# Nanobody mutations against a tail fiber assembly protein

The target was a tail fiber assembly protein from Enterobacterales, or possibly one domain of it. Its binding site was a helical surface rich in aromatic and aliphatic side chains, together with an adjoining loop.

Target sequence: KPHFVATFRAKADSEISWRQDAVDAGIATDEETSTLTQWKKYRVLLMRVDTSTAPDIEWPTPPAAQAR

Starting binder, a 117-residue nanobody (VHH): EVQLVESGGGLVQPGGSLRLSCAASGGTISDLILGWFRQAPGKEREFVAAILTIFGVAAYADSVKGRFTISADNSKNTAYLQMNSLKPEDTAVYYCAKIGPRGPSDWGQGTLVTVSS

This is the structural model for those sequences.
């Protein structure tokens, strides 16, 4: 699986965990709530990337591979 | 769909630096994961770096950690790869790609980096 997915997922989990607690406790700032939403969006994207199995299928030889 | 164009490649001495650009059009890079990949002659295309564009959070291949820095300027709809302490083994065509649910896509045409004395 792609090396970056695990790294980004771990970061997203960390950034979400405490912000979700702040929301659940009713003490989140507007910035914490907005940032929480954006991290959740990235985490969903990362989960979908992690389930993809087709990097070989979409590995094109670009027209500029000859550097022209 | 987004169109990506790489630039900034060239010939550089070992130990030198280059900054690659990945300019996007046809869509915004906000809320995307963007990646840099490279392919040396006779080798498979390999992952170099990726960035969560809105937060600036990056991940790197072990071979480039500490030497390369990926960044994004969402106001310019452009991502960058700053390459320092370049080595001959960094010689490759460098590609930028959008990383979506089905993996890397919307590849640019590539920019050649040659590290040689």
């Amino acid at each position: 699986k792609p090396h970056f997915v695990a790294t980004f997922r771990a970061k997203a989990d960390s950034e979400i965990s405490w912000r979700q607690d702040a929301v659940d406790a009713g003490i989140a700032t507007d910035e914490e709530t907005s940032t929480l939403t954006q991290w959740k969006k990235y985490r969903v994207l990362l989960m979908r990337v992690d389930t993809s199995t087709a990097p070989d299928i979409e590995w094109p030889t670009p027209p500029a591979a000859q550097a022209r | 769909e987004v169109q990506l164009v790489e630039s900034g490649g060239g010939l550089v001495q070992p130990g030198g630096s280059l900054r690659l650009s990945c300019a996007a059009s046809g869509g915004t890079i906000s809320d995307l994961i963007l990646g840099w990949f490279r392919q040396a002659p006779g080798k498979e295309r390999e992952f170099v770096a990726a960035i969560l564009t809105i937060f600036g959070v990056a991940a790197y291949a072990d071979s480039v950690k500490g030497r390369f820095t990926i960044s994004a300027d969402n106001s310019k709809n452009t991502a960058y790869l700053q390459m320092n302490s370049l080595k001959p083994e960094d010689t490759a065509v460098y590609y930028c790609a959008k990383i979506g649910p089905r993996g890397p896509s919307d590849w640019g045409q590539g920019t050649l980096v040659t590290v040689s004395s």

All structures and binding outcomes came from evaluating computer models of the interface, and none was measured. Residues are numbered sequentially along each chain, without an antibody numbering scheme.

In the starting model, the binder's CDR1 and CDR2 loops converged on target Tyr42. CDR2 also covered target Phe4, Phe8 and Trp39, while framework residues met the target loop at Trp59, Pro60 and Pro62. Each candidate was made from the baseline, meaning the best design so far, and compared with it.

1. Carrying p.Gly100Trp, the binder was predicted to interact more weakly with the target than the baseline did. Gly100 in CDR3 had only grazed target Leu45 and Val49, and with tryptophan the binder could not be placed reliably. Those hydrophobic neighbors may have left too little room for an indole ring.

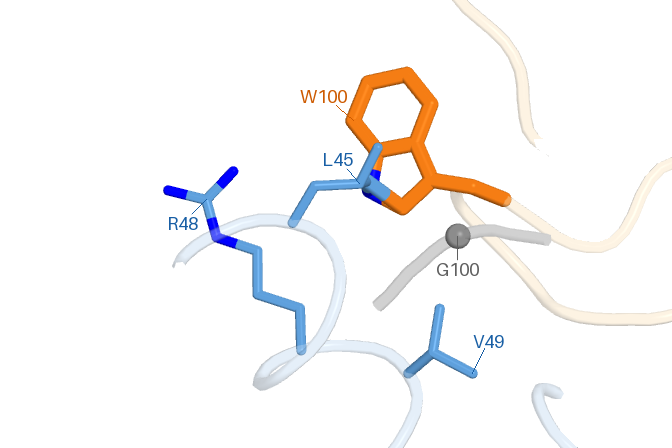
Close-up of p.Gly100Trp, with the old residue in gray, the new side chain in orange, and target Leu45, Arg48 and Val49 in blue. These views use one predicted model apiece and draw its polar contacts as dashes; the text counts only contacts that most of the models share.

2. Predicted affinity for p.Leu52Tyr was compromised. Binder Leu52 in CDR2 had nestled against target Phe8, Trp39 and Tyr42, whereas the candidate had no dependable binding pose. A larger, rigid ring with a polar tip probably fitted this aromatic cluster poorly.

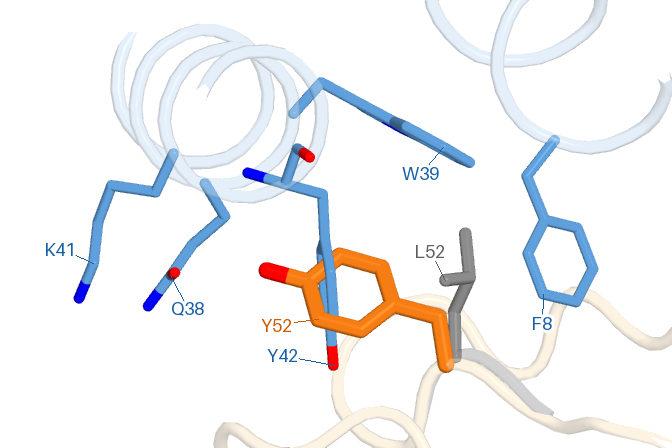
The p.Leu52Tyr variant laid onto the earlier pose, near target Phe8, Trp39 and Tyr42.

3. Upon p.Leu52Ser, the complex was expected to form less readily. Its modelled arrangement was uncertain, but a small, polar serine would offer little to replace leucine's hydrophobic contact with target Phe8, Trp39 and Tyr42.

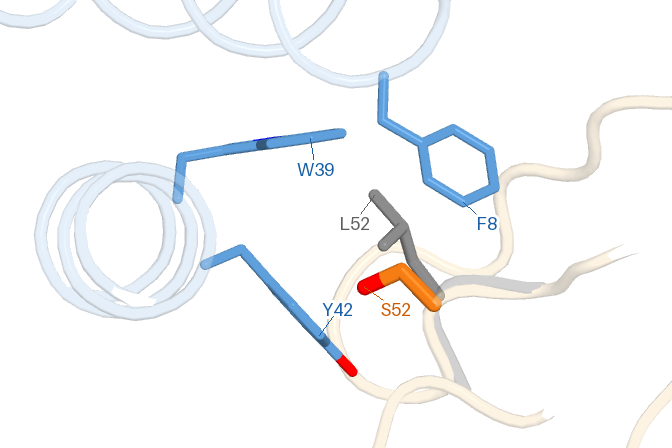
The p.Leu52Ser variant on the earlier pose, with target Phe8, Trp39 and Tyr42.

4. With p.Leu52Pro, the computed interaction was weaker than the baseline's. No trustworthy pose emerged. Proline lacks leucine's reach toward the target's aromatic rings, and its constrained backbone may also have distorted CDR2.

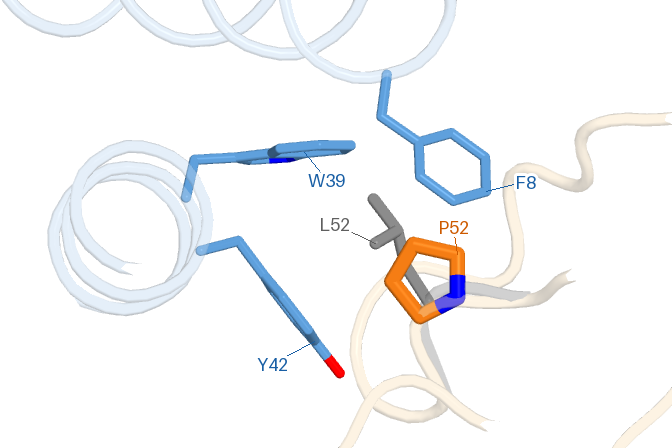
The p.Leu52Pro variant overlaid on the earlier pose, beside target Phe8, Trp39 and Tyr42.

5. Modelled affinity for p.Phe55Ile was reduced. Phe55 in CDR2 had lain across target Thr35, Gln38, Trp39 and Tyr42, and the candidate's placement was unclear. Isoleucine is also hydrophobic, so the breadth of the flat ring may have been what mattered. The starting design remained the baseline.

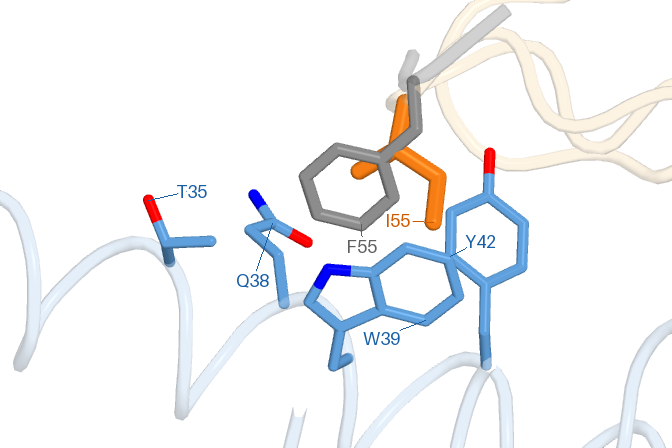
The p.Phe55Ile variant on the earlier pose, with target Thr35, Gln38, Trp39 and Tyr42.

6. Upon p.Gly103Arg, the complex was predicted to form more readily. Gly103 in CDR3 had made no consistent contact, whereas arginine hydrogen-bonded to target Ser52. Its long side chain plausibly bridged a gap to the target loop. The pose also shifted, and binder Arg45 lost its packing against target Pro62, so the new bond may not have been the whole explanation. This candidate became the baseline.

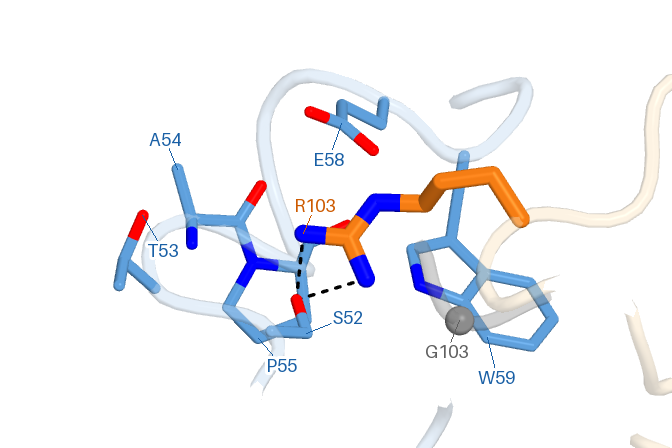
Close-up of p.Gly103Arg, with target residues including Ser52, Glu58 and Trp59.

7. Carrying p.Leu52Ala, the binder had a far weaker predicted interaction than the new baseline. The model gave it no secure position. A lone methyl group would probably leave a cavity where leucine had met target Phe8, Trp39 and Tyr42.

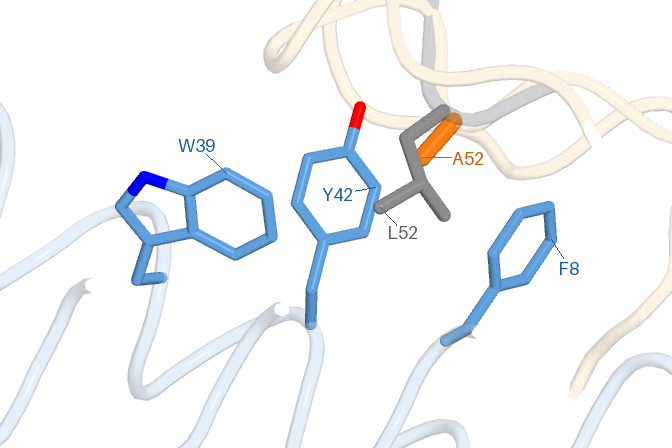
The p.Leu52Ala variant laid onto the earlier pose, facing target Phe8, Trp39 and Tyr42.

8. Computed affinity for p.Thr53Val was severely compromised. Binder Thr53 in CDR2 had hydrogen-bonded to target Tyr42 through both its backbone and its side chain. Valine has a similar shape but no hydroxyl, which suggested that the polar group mattered, although the new pose was too uncertain to confirm this.

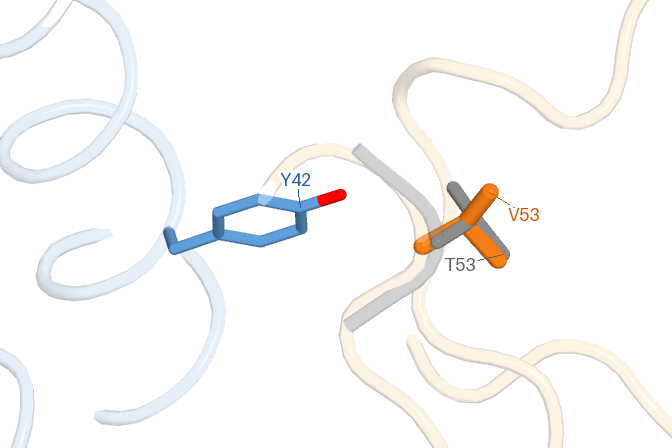
The p.Thr53Val variant on the earlier pose, next to target Tyr42.

9. Upon p.Leu52Val, the complex was expected to form far less readily. No reliable geometry was obtained. Valine is shorter than leucine and branches closer to the backbone, so it may have failed to fill the space among target Phe8, Trp39 and Tyr42.

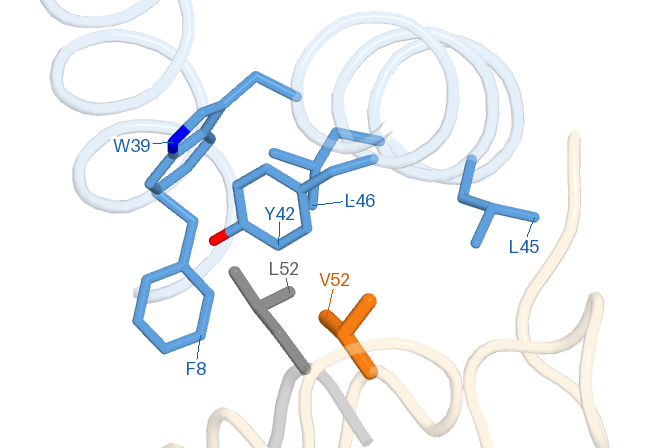
Close-up of p.Leu52Val, with target Phe8, Trp39, Tyr42, Leu45 and Leu46.

10. With p.Leu52Asn + p.Phe55Tyr + p.Ala58Trp, the modelled interaction was far weaker than the baseline's. These CDR2 mutations put a polar amide where leucine had met the aromatic cluster, added a hydroxyl to the ring that had covered target Thr35, Gln38, Trp39 and Tyr42, and enlarged a residue that had only brushed target Phe8. The resulting pose was unresolved, and the loss could not be assigned to any one mutation.

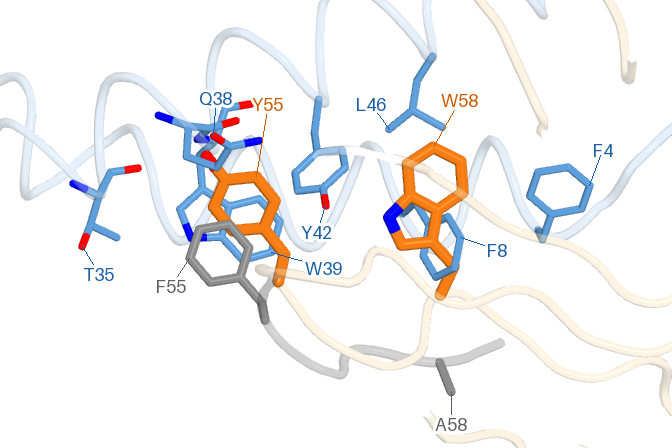
The p.Phe55Tyr + p.Ala58Trp changes on the earlier pose, with target residues including Phe8, Gln38, Trp39 and Tyr42.

11. Predicted affinity for p.Thr53Ile was sharply reduced. The binder could not be positioned with confidence. Like valine, isoleucine removed the hydroxyl that had bonded to target Tyr42, and extra hydrophobic bulk apparently did not compensate.

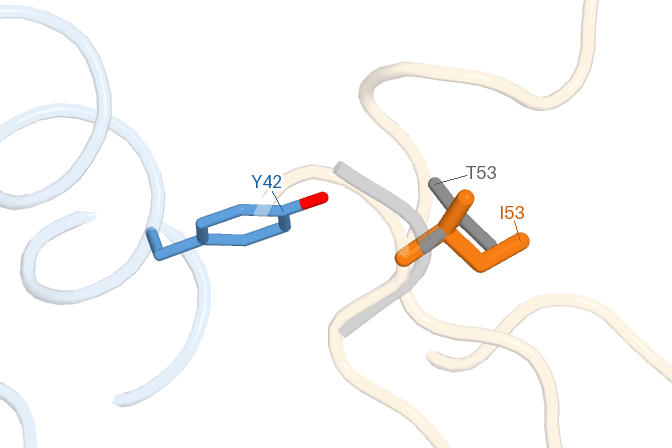
The p.Thr53Ile variant overlaid on the earlier pose, with target Tyr42.

12. Upon p.Leu52Phe, the complex was computed to form far less readily. Its structure remained uncertain. Phenylalanine lacks tyrosine's hydroxyl yet also fared badly, suggesting that a ring was itself the wrong shape for the recess formed by target Phe8, Trp39 and Tyr42.

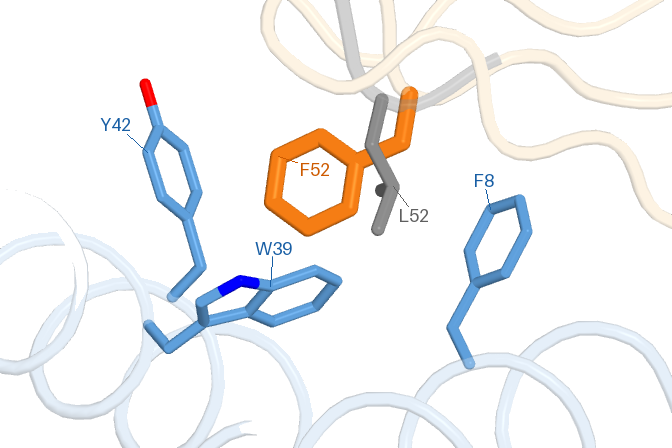
Close-up of p.Leu52Phe among target Phe8, Trp39 and Tyr42.

13. Carrying p.Phe55Ile, now alongside Arg103, the binder was predicted to interact far more weakly than the baseline. Again there was no dependable pose. The change in CDR3 evidently did not make up for losing the ring that had covered target Thr35, Gln38, Trp39 and Tyr42.

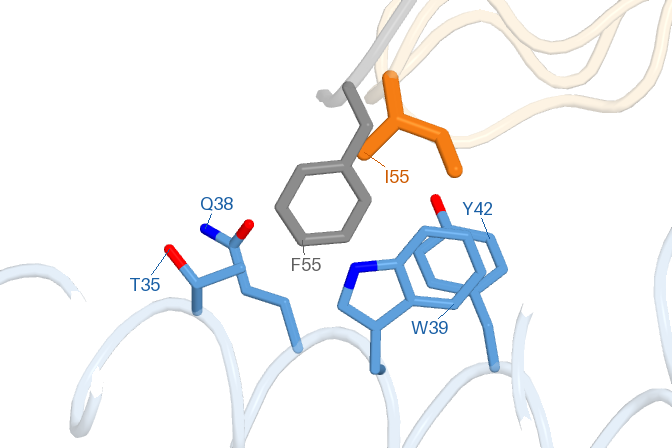
Close-up of p.Phe55Ile beside target Thr35, Gln38, Trp39 and Tyr42.

14. Modelled affinity for p.Ile54Pro + p.Arg103Gly + p.Ser105Gly was compromised. Ile54 in CDR2 had rested against target Gln38 and Tyr42, with a backbone hydrogen bond to the latter. Proline, which has no backbone NH, kept only the Tyr42 packing. In CDR3, glycine at 103 gave up arginine's bond to target Ser52 and merely skimmed the loop, while position 105 made no lasting contact before or after. As the pose moved, binder Thr53 lost its backbone bond to target Tyr42, and the backbones of binder Asp31 and Pro101 gained bonds to target Tyr42 and Ser52, respectively. The losses seemed to outweigh the gains, but the mutations' separate effects were unclear.

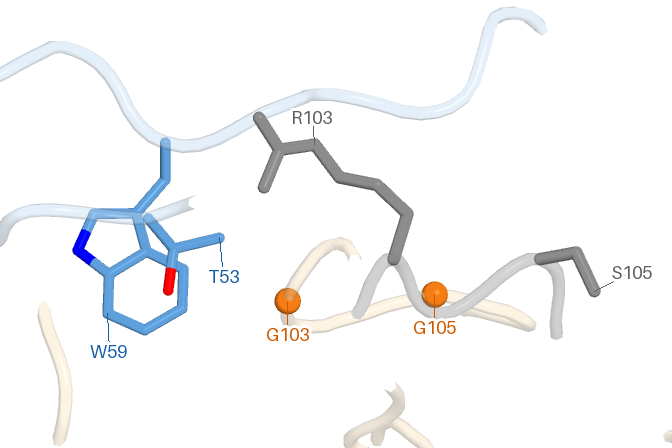
The p.Arg103Gly + p.Ser105Gly changes near target Thr53 and Trp59, with the old binder laid onto the new pose.

15. Upon p.Val57Pro, the complex was expected to form less readily. Val57 in CDR2 had contacted target Phe8, Lys11 and Trp39, but proline reached only Phe8. The binder shifted, and its Ile54 stopped packing against target Tyr42. Thinner coverage of the helices was a likely cause, and the baseline stayed at candidate 6.

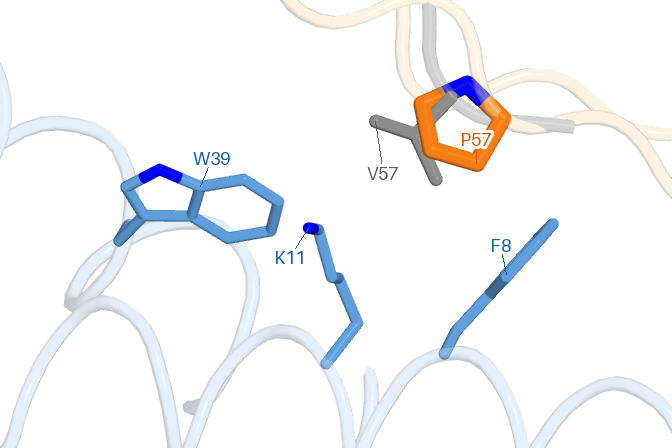
Close-up of p.Val57Pro, with target Phe8, Lys11 and Trp39.

16. With p.Asp31Phe + p.Leu32Ile + p.Arg102Lys, the predicted interaction was stronger than the baseline's. In CDR1, Asp31 had made only glancing contact with target Gln38, Tyr42 and Leu45, whereas phenylalanine packed against Gln38, Lys41 and Tyr42. Ile32 kept leucine's backbone bond to target Tyr42. In CDR3, Arg102 had lightly touched target Arg48 and the nearby loop, and lysine made no persistent contact. The pose shifted, and binder Ile54 lost its packing against target Gln38. The new ring was a plausible source of the gain, but no candidate isolated it. All three mutations entered the baseline.

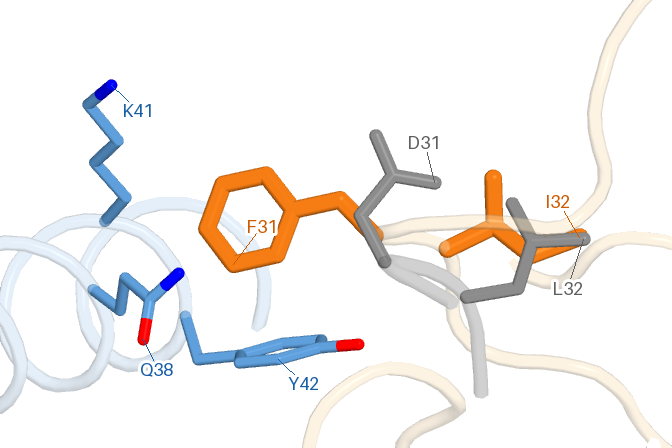
Close-up of p.Asp31Phe + p.Leu32Ile, with target Gln38, Lys41 and Tyr42.

17. Computed affinity for p.Phe31Tyr was severely compromised. Binder Phe31 had lain against target Gln38, Lys41 and Tyr42, and the candidate had no well-defined pose. The added hydroxyl may have been hard to accommodate, but the contacts did not explain so large a loss.

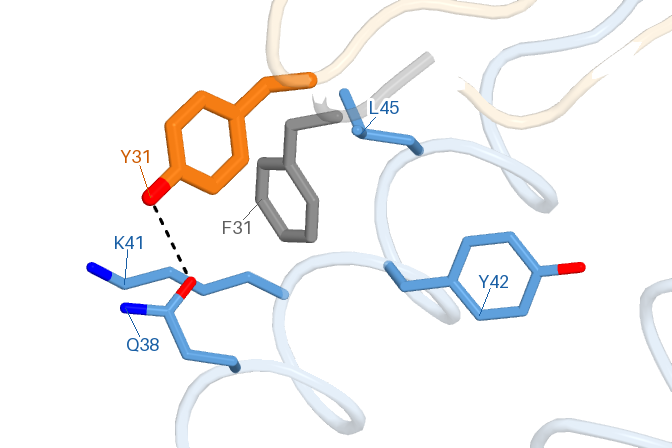
Close-up of p.Phe31Tyr near target Gln38, Lys41, Tyr42 and Leu45.

18. Upon p.Leu52Ile, the complex was predicted to form far less readily. The binder's placement was again doubtful. Isoleucine matches leucine in size and differs in branching, which suggested that target Phe8, Trp39 and Tyr42 selected for precise shape as well as hydrophobicity.

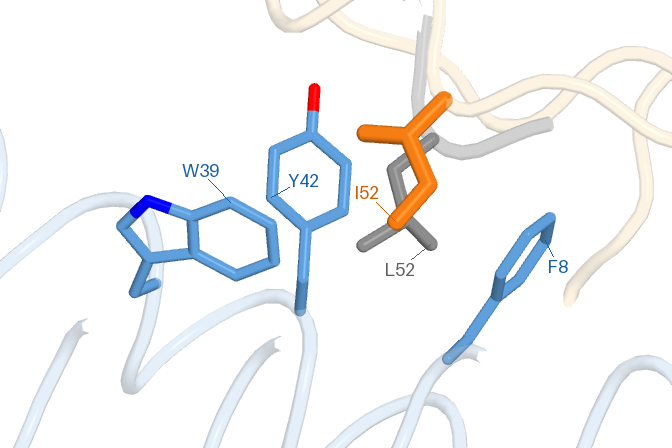
Close-up of p.Leu52Ile, with target Phe8, Trp39 and Tyr42.

19. Carrying p.Ile54Phe, the binder formed a stronger modelled interaction than the baseline did. Phenylalanine retained isoleucine's packing and backbone bond with target Tyr42 and also reached target Gln38. The broader side chain probably covered more of the helix without disturbing that bond. The mutation was kept.

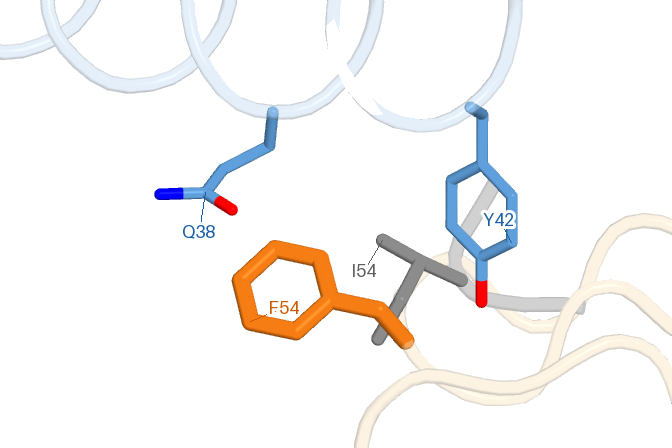
Close-up of p.Ile54Phe beside target Gln38 and Tyr42.

Candidate 19 was the best design overall, differing from the start by p.Asp31Phe + p.Leu32Ile + p.Ile54Phe + p.Arg102Lys + p.Gly103Arg. Its predicted binding was far better than the starting design's, and its interface was modelled with confidence.

Final sequence: EVQLVESGGGLVQPGGSLRLSCAASGGTISFIILGWFRQAPGKEREFVAAILTFFGVAAYADSVKGRFTISADNSKNTAYLQMNSLKPEDTAVYYCAKIGPKRPSDWGQGTLVTVSS

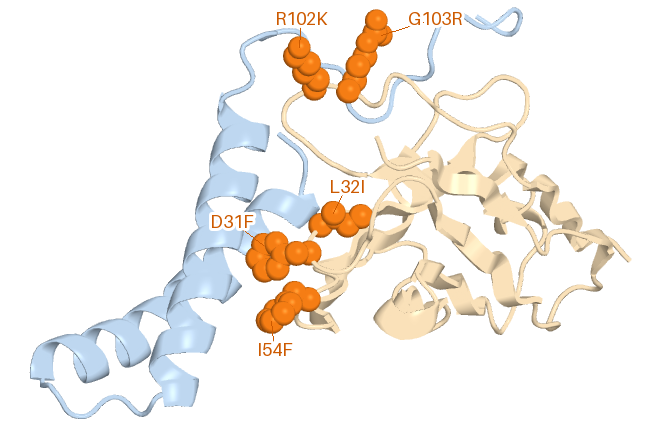
The whole final complex, with the target in pale blue, the binder in pale orange, and the side chains that differ from the start as orange spheres.

Taken together, the predictions favored a binder that surrounded target Tyr42 with hydrophobic side chains and with backbone hydrogen bonds from positions 32, 53 and 54. Binder position 52 called for leucine, since smaller, polar, aromatic and differently branched replacements all did worse. Phenylalanine was preferred at 54 and 55 and probably helped at 31, each ring lying against target Gln38 and Tyr42. Valine was favored over proline at 57. Threonine outperformed nonpolar replacements at 53, although only its backbone bond appeared in the final model.

Around this core, binder Phe47, Ala50, Ala59 and Ile99 covered target Phe4, while binder Phe37, Arg45 and Trp107 packed against the target's loop prolines. These positions were not varied. Arginine was favored over glycine at 103, though in the final model the bond to target Ser52 came from the backbone of binder Pro101. The predictions argued against tryptophan at 100, tyrosine at 31, isoleucine at 55 and the prolines tried in CDR2. They favored preserving the close fit of Leu52, Thr53 and Phe55 while adding aromatic packing beside it and polar reach toward the target loop.